The target is a DUF433 domain-containing protein from Apibacter: MNIKIKEEYISTIIGYNGSALPLGKRNNEELIILAEIAHNSNSEMLKNFFEEFPSIEEIKEFKAQDFIQKVKNVRSTKKKSQS

The starting binder is a nanobody, numbered sequentially along its chain: QVQLVESGGGLVQAGGSLRLSCAASGRHFFIVAMGWFRQAPGKEREIVGAINLFEDKTYYADSVRGRVTISRDYAQNTVYLQMNSLKPEDTAVYYCAASGNVGNVPIYDESYYQYWGQGTQVTVSS

Computed backbone of the complex, before any changes:
């Protein structure tokens, strides 16, 4: 799943997670935080920033797959350094 | 940054009505909440009402509940405070405030707001 902000909002600045960056400058983890805020507040306005607004289930799957990928990267780095 | 301009203040007789406007400007900045506060001479500034723009939830202080309505105009990035059945004790300088940050404090708390207008005088004669 790719988290994408609508083109018309990539320059939009909204403060959350301790910073105020344009949405186009936010990484996927920060955009997931915004999606969680939108879910928790049931905000159609915040949901409208996203090209395809992720479901709660899709957010959980993204977090699970991101964790698995980070574990694989650590294991791959250890194998490379032993060769 | 965000700039706020209040308008619509003035002199009105008790029982009358007044509509205050607050226009917010700031390219690219998204306003997540706007509030109206007031300060009478010799008193602390107090909340009148506020709106969470991303949840469409409103708050009104008990002293004005049932007499005021907050509305907004997305096209002009403007929030309105409609005040009805005005009383002399409503006499105060009314301030518009705005926040660009999703925060943990309630929207009726002054610390939620980073941007403030200059204020507009409302005077209610008996």
């Amino acid at each position: 799943m790719n988290i994408k902000i609508k083109e018309e909002y990539i320059s939009t600045i909204i403060g959350y997670n301790g910073s105020a960056l344009p949405l186009g400058k936010r990484n996927n983890e920060e955009l997931i935080i915004l999606a969680e805020i939108a879910h928790n507040s049931n905000s159609e306005m915040l949901k409208n920033f996203f090209e395809e607004f992720p479901s709660i289930e899709e957010i959980k799957e993204f977090k699970a797959q991101d964790f698995i990928q980070k574990v694989k990267n650590v294991r791959s780095t250890k194998k490379k350094s032993q060769s | 940054q965000v700039q706020l301009v209040e308008s619509g203040g003035g002199l009105v007789q008790a029982g009358g009505s007044l509509r205050l406007s607050c226009a917010a400007s700031g390219r690219h900045f998204f306003i997540v909440a706007m509030g109206w506060f007031r300060q009478a001479p010799g008193k602390e500034r107090e909340i009148v009402g506020a709106i969470n723009l991303f949840e469409d939830k409103t708050y009104y202080a008990d002293s004005v509940r049932g007499r005021v309505t907050i509305s907004r105009d997305y096209a002009q990035n403007t929030v309105y405070l409609q005040m009805n059945s005005l009383k002399p004790e409503d006499t105060a300088v009314y301030y518009c405030a705005a926040s660009g940050n999703v925060g943990n404090v309630p929207i009726y708390d002054e610390s939620y707001y980073q941007y403030w207008g200059q204020g507009t005088q409302v005077t209610v004669s008996s």

All structures and binding outcomes here are predictions from modelled interfaces, not measurements.

## Mutant 1

Binder L53 in CDR2 grazes target M45. In CDR3, N101 rests on target G15, while V102 touches I37 and hydrogen-bonds to G15, backbone to backbone. What happens with L to G at position 53, N to Q at 101 and V to S at 102?

Prediction: Binding is expected to be far weaker, with no reliable pose. Lost hydrophobic contact may contribute, but the substitutions cannot be separated.

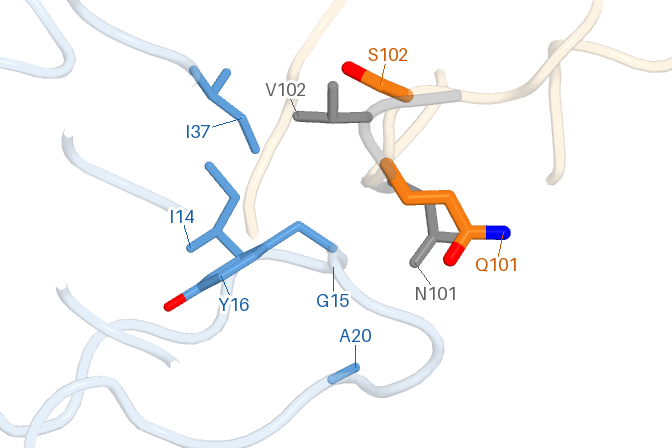
Substitutions at 101 and 102 on the earlier pose near target I14, G15 and I37, with old side chains gray, new ones orange and target residues blue. Throughout, dashed lines are the polar contacts of just the one model drawn; the discussion ignores those that don't recur across predictions.

## Mutant 2

What about only V to I at position 102, the residue against target I37?

Prediction: This mutant is predicted to bind more tightly and becomes the current lead. I102 keeps valine's contacts and also reaches target I14. Its extra carbon probably fills the hydrophobic patch better.

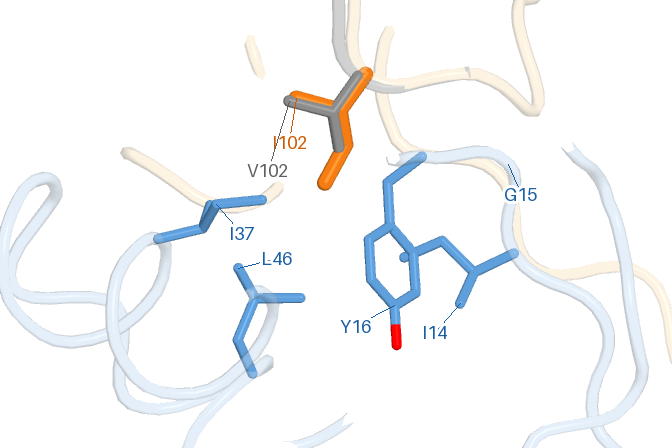
V to I at position 102, with target I14, G15 and I37.

## Mutant 3

Binder F30 in CDR1 lies against target T12, I14, M45 and F49, and its backbone bonds to I13. Binder E55 touches target S41. How does the current lead take F to G at position 30, L to V at 53, E to D at 55 and N to E at 101?

Prediction: The set is expected to hurt greatly, and no dependable pose emerges. Removing the well-contacted ring at 30 is one plausible cause.

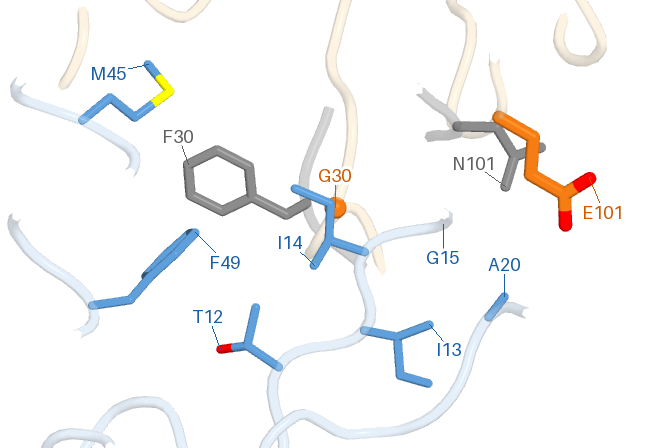
Substitutions at 30 and 101 on the earlier pose, with target I14, G15, M45 and F49.

## Mutant 4

In CDR1, H28 touches target S11 and I13 and makes a backbone hydrogen bond to I13, which F29 also touches. What follows from H to G at position 28, F to V at 29 and E to D at 55?

Prediction: Modelled binding is much weaker, and the pose is uncertain. Smaller side chains may leave target I13 poorly covered.

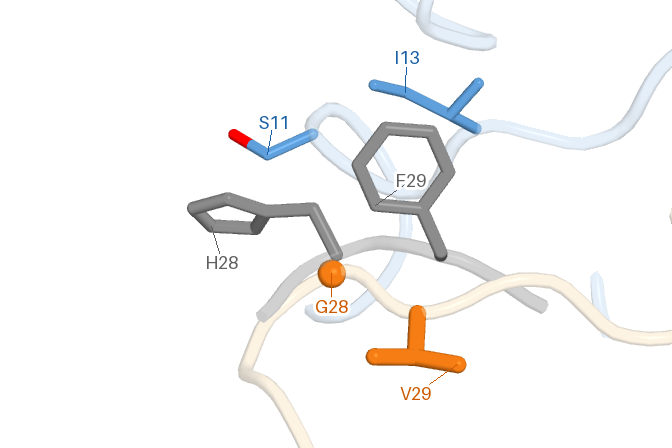
Substitutions at 28 and 29 on the earlier pose, with target S11 and I13.

## Mutant 5

Binder F54 contacts target S41, S43 and L46, and its backbone bonds to S43. Binder G100 pairs its backbone with target G15. What comes of F to Y at position 30, F to H at 54, G to E at 100 and N to R at 101?

Prediction: A large loss of binding is expected, without a trustworthy pose. Both phenylalanines give way to more polar rings, which may suit their partly hydrophobic surroundings less well.

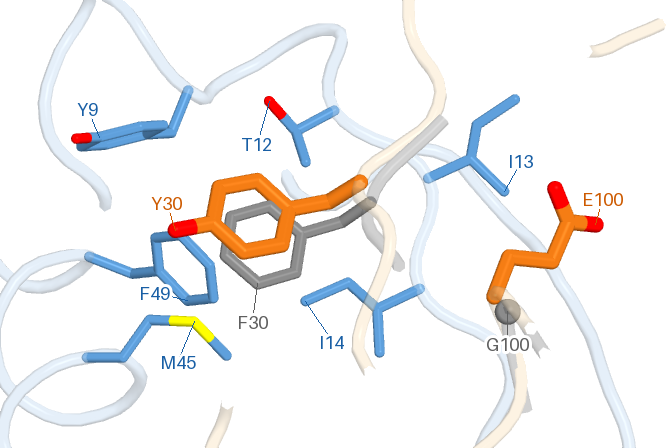
Substitutions at 30 and 100, with target I14, M45 and F49.

## Mutant 6

Binder H28 meets target S11 and I13. What does H to G at position 28 do alone?

Prediction: It is expected to hurt badly. The backbone bond to target I13 survives, but the packing disappears. The ring evidently matters, and glycine may also loosen the loop.

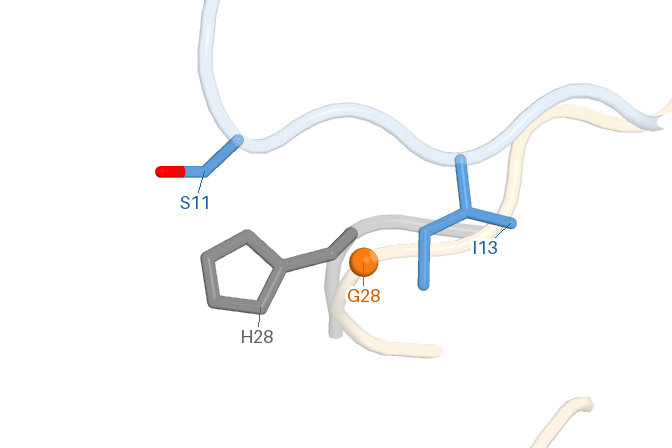
H to G at position 28, with target S11 and I13.

## Mutant 7

Binder F54 touches target L46, G100 bonds to G15, and I102 covers I14 and I37. What about F to L at position 54, G to R at 100 and I to K at 102?

Prediction: The mutant is predicted to bind far more weakly and has no convincing placement. Lysine's charge could be costly between the target's isoleucines, though it is not tested alone.

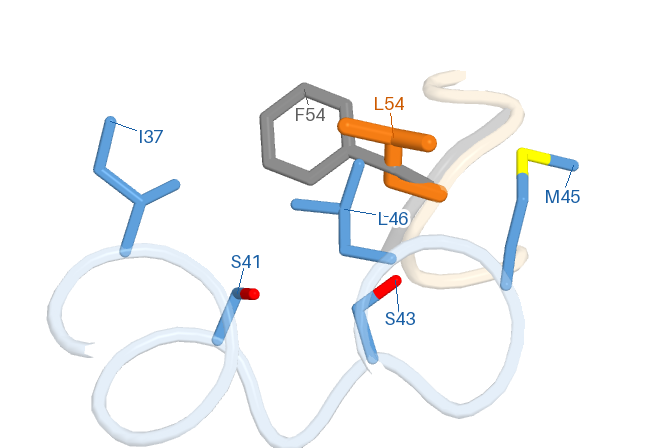
F to L at position 54 on the earlier pose, with target S41, S43 and L46.

## Mutant 8

Binder F30 and G100 bond to the target backbone at I13 and G15, while L53 and E55 sit by M45 and S41. Consider F to P at position 30, L to N at 53, E to I at 55 and G to P at 100. How do they fare?

Prediction: Expected binding falls steeply, and the model settles on no clear pose. Proline lacks a backbone NH and restricts the chain, so it may disrupt the pairing.

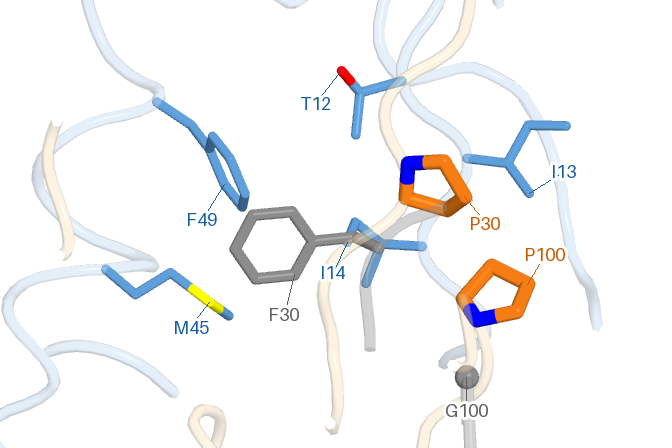
Prolines at 30 and 100, with target I13, I14, M45 and F49.

## Mutant 9

Binder H28, F30 and F54 set their rings against target I13, F49 and L46, respectively. What results from H to E at position 28, F to L at 30 and F to S at 54?

Prediction: Much weaker binding is predicted. All three positions keep their backbone bonds, but E28 and S54 no longer pack, and L30 packs only against target M45 and F49. Backbone bonds alone appear insufficient.

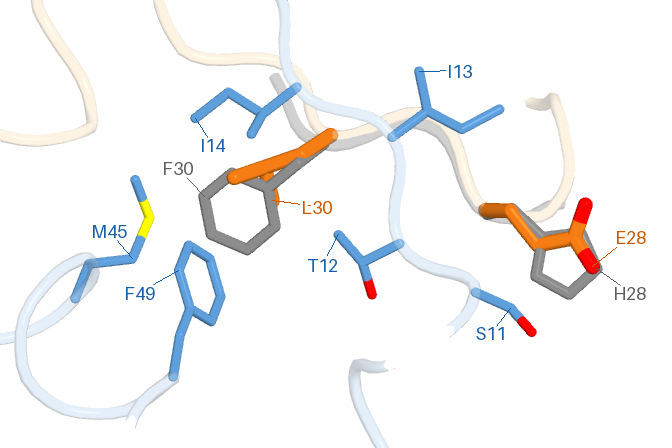
Substitutions at 28 and 30, with target S11, I13, M45 and F49.

## Mutant 10

Binder F30 and I102 share target I14, F54 touches L46, and G100 bonds to G15. What about F to Y at position 30, F to W at 54, G to L at 100 and I to V at 102?

Prediction: Together they are expected to hurt a great deal. Y30 loses target I14 and W54 stops packing on S43, yet W54 gains I37 and M45, V102 gains L46, and binder V32 reaches M45. These contacts do not readily explain the drop.

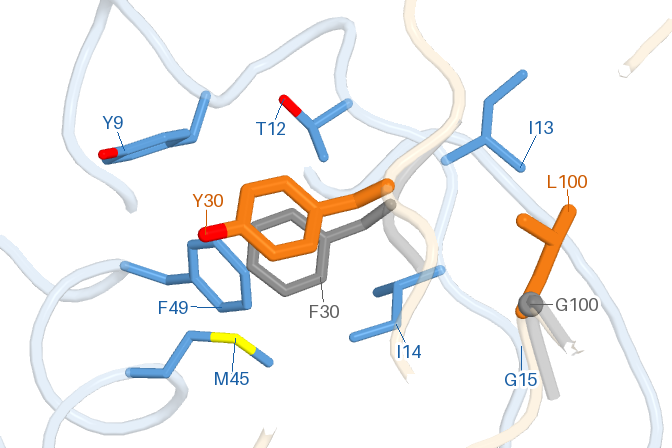
Substitutions at 30 and 100, with target I14, G15, M45 and F49.

## Mutant 11

Binder I107 and S111 in CDR3 make no lasting target contact, whereas H28 touches S11 and I13. What happens with H to G at position 28, I to L at 107 and S to D at 111?

Prediction: Binding is again predicted to be far weaker, with no reliable pose. Glycine at 28 was damaging alone, so this says little about the other substitutions.

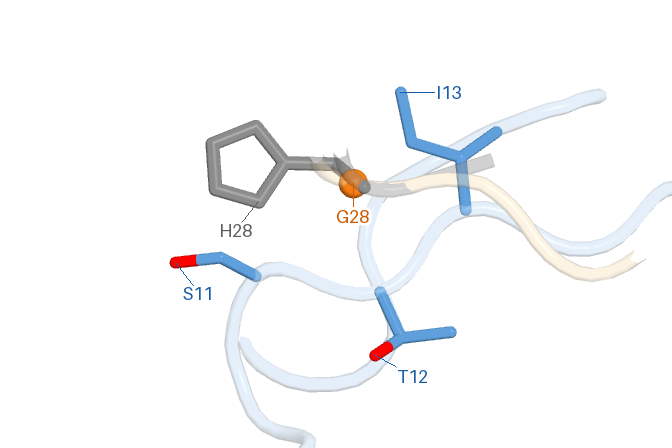
H to G at position 28, with target S11, T12 and I13.

## Mutant 12

How does a larger ring do against target S11 and I13, with H to W at position 28?

Prediction: Tryptophan is expected to hurt severely, leaving the pose unresolved. Since glycine also fares poorly, the site probably favors histidine's particular size or polarity.

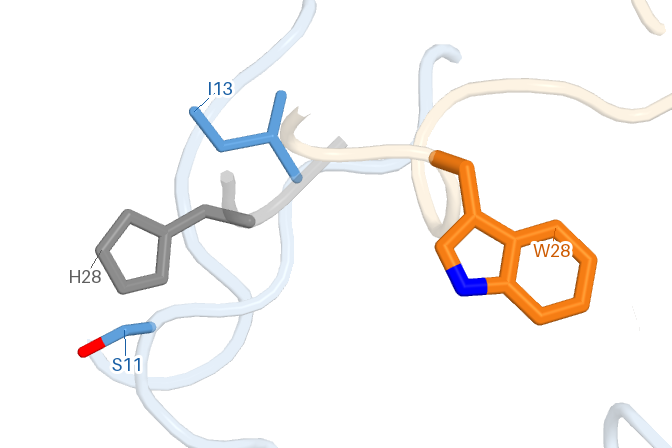
H to W at position 28 on the earlier pose, with target S11 and I13.

## Mutant 13

Binder F29 touches only target I13. What does F to R at position 29 do?

Prediction: Binding is expected to stay about the same, and the current lead keeps F29. R29 still touches target I13, perhaps with its aliphatic stem standing in for the ring.

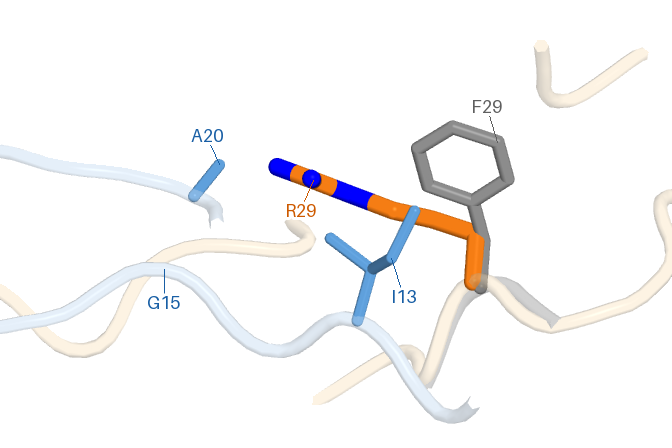
F to R at position 29, with target I13, G15 and A20.

## Mutant 14

Next door, binder F30 contacts target T12, I14, M45 and F49. What about F to D at position 30?

Prediction: The mutant is predicted to bind much more weakly, with no credible pose. A short, charged side chain probably cannot replace a ring among these mostly hydrophobic residues.

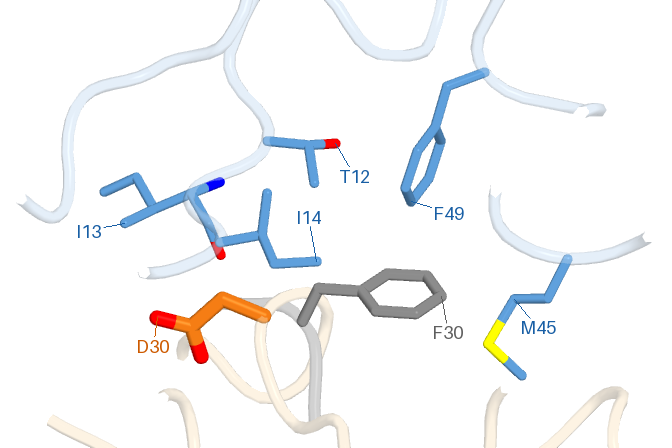
F to D at position 30 on the earlier pose, with target I14, M45 and F49.

## Mutant 15

Binder L53 brushes target M45, G100 bonds to G15, and G103 has no persistent contact. What follows from L to M at position 53, G to L at 100 and G to L at 103?

Prediction: The combination is expected to help and becomes the current lead. Contacts at these positions are unchanged, and binder F30 loses target T12, so the interface offers no explanation. Replacing glycines might steady CDR3, although L100 also appeared in the much weaker mutant 10.

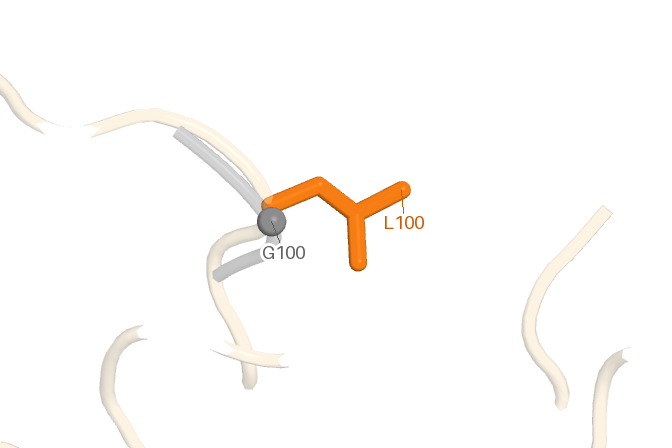
G to L at position 100, with no target residue close enough to draw.

## Mutant 16

Binder L100 bonds to target G15 and N101 rests on it, while N52 and I107 have no regular contact. What comes of N to V at position 52, L to T at 100, N to D at 101 and I to L at 107?

Prediction: Tighter binding is predicted, and all four substitutions enter the current lead. T100 keeps the backbone bond, while V52 and L107 remain without steady contact. D101 now touches target G15, Y16 and N17 and hydrogen-bonds to the backbone of N17 and G18. A short carboxylate suits a loop's backbone NH groups, though its share of the gain is not isolated.

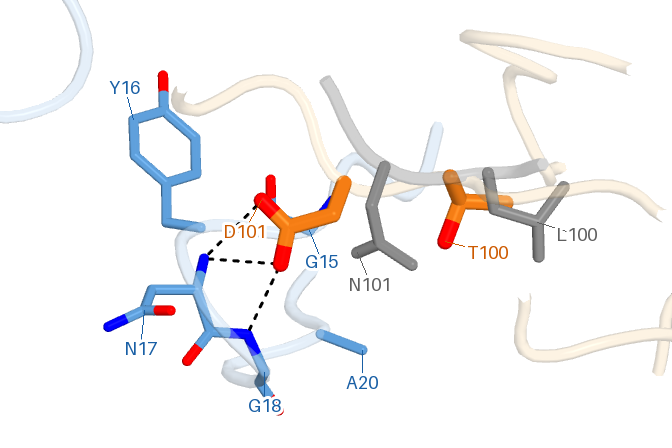
Substitutions at 100 and 101, with target G15, Y16, N17 and G18.

## What the target wants

Mutant 16 is the best design, predicted to bind far more tightly than the start: QVQLVESGGGLVQAGGSLRLSCAASGRHFFIVAMGWFRQAPGKEREIVGAIVMFEDKTYYADSVRGRVTISRDYAQNTVYLQMNSLKPEDTAVYYCAASTDILNVPLYDESYYQYWGQGTQVTVSS

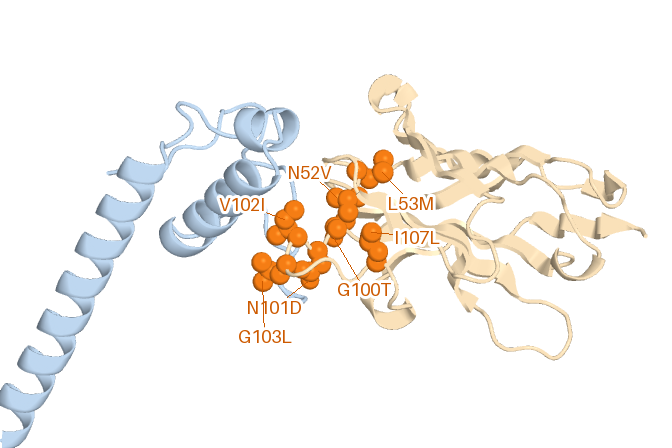
The final complex, with the target pale blue, the binder pale orange and side chains that differ from the start as orange spheres.

The predictions favor a binder that pairs with the backbone of a target loop, at I13 through positions 28 and 30 and at G15 through 100 and 102, while covering the nearby hydrophobic helical surface.

The clearest preferences are histidine at 28 against target S11 and I13, phenylalanine at 30 against I14, M45, L46 and F49, and isoleucine at 102 against I14, Y16 and I37. Position 29 accepts phenylalanine or arginine.

Other choices rest only on combined substitutions. Binder F54 covers target I37, S41 and L46, and every mutant replacing it fares poorly. Binder D101 engages the backbone of target N17 and G18, with T100 beside it and L103 now against Y16 and N17. Binder E55 and framework Y74 touch target S41 and M45, respectively.

The predictions argue against glycine or tryptophan at 28 and aspartate at 30. More tentatively, they disfavor prolines at the backbone-pairing positions and polar or charged side chains at 102.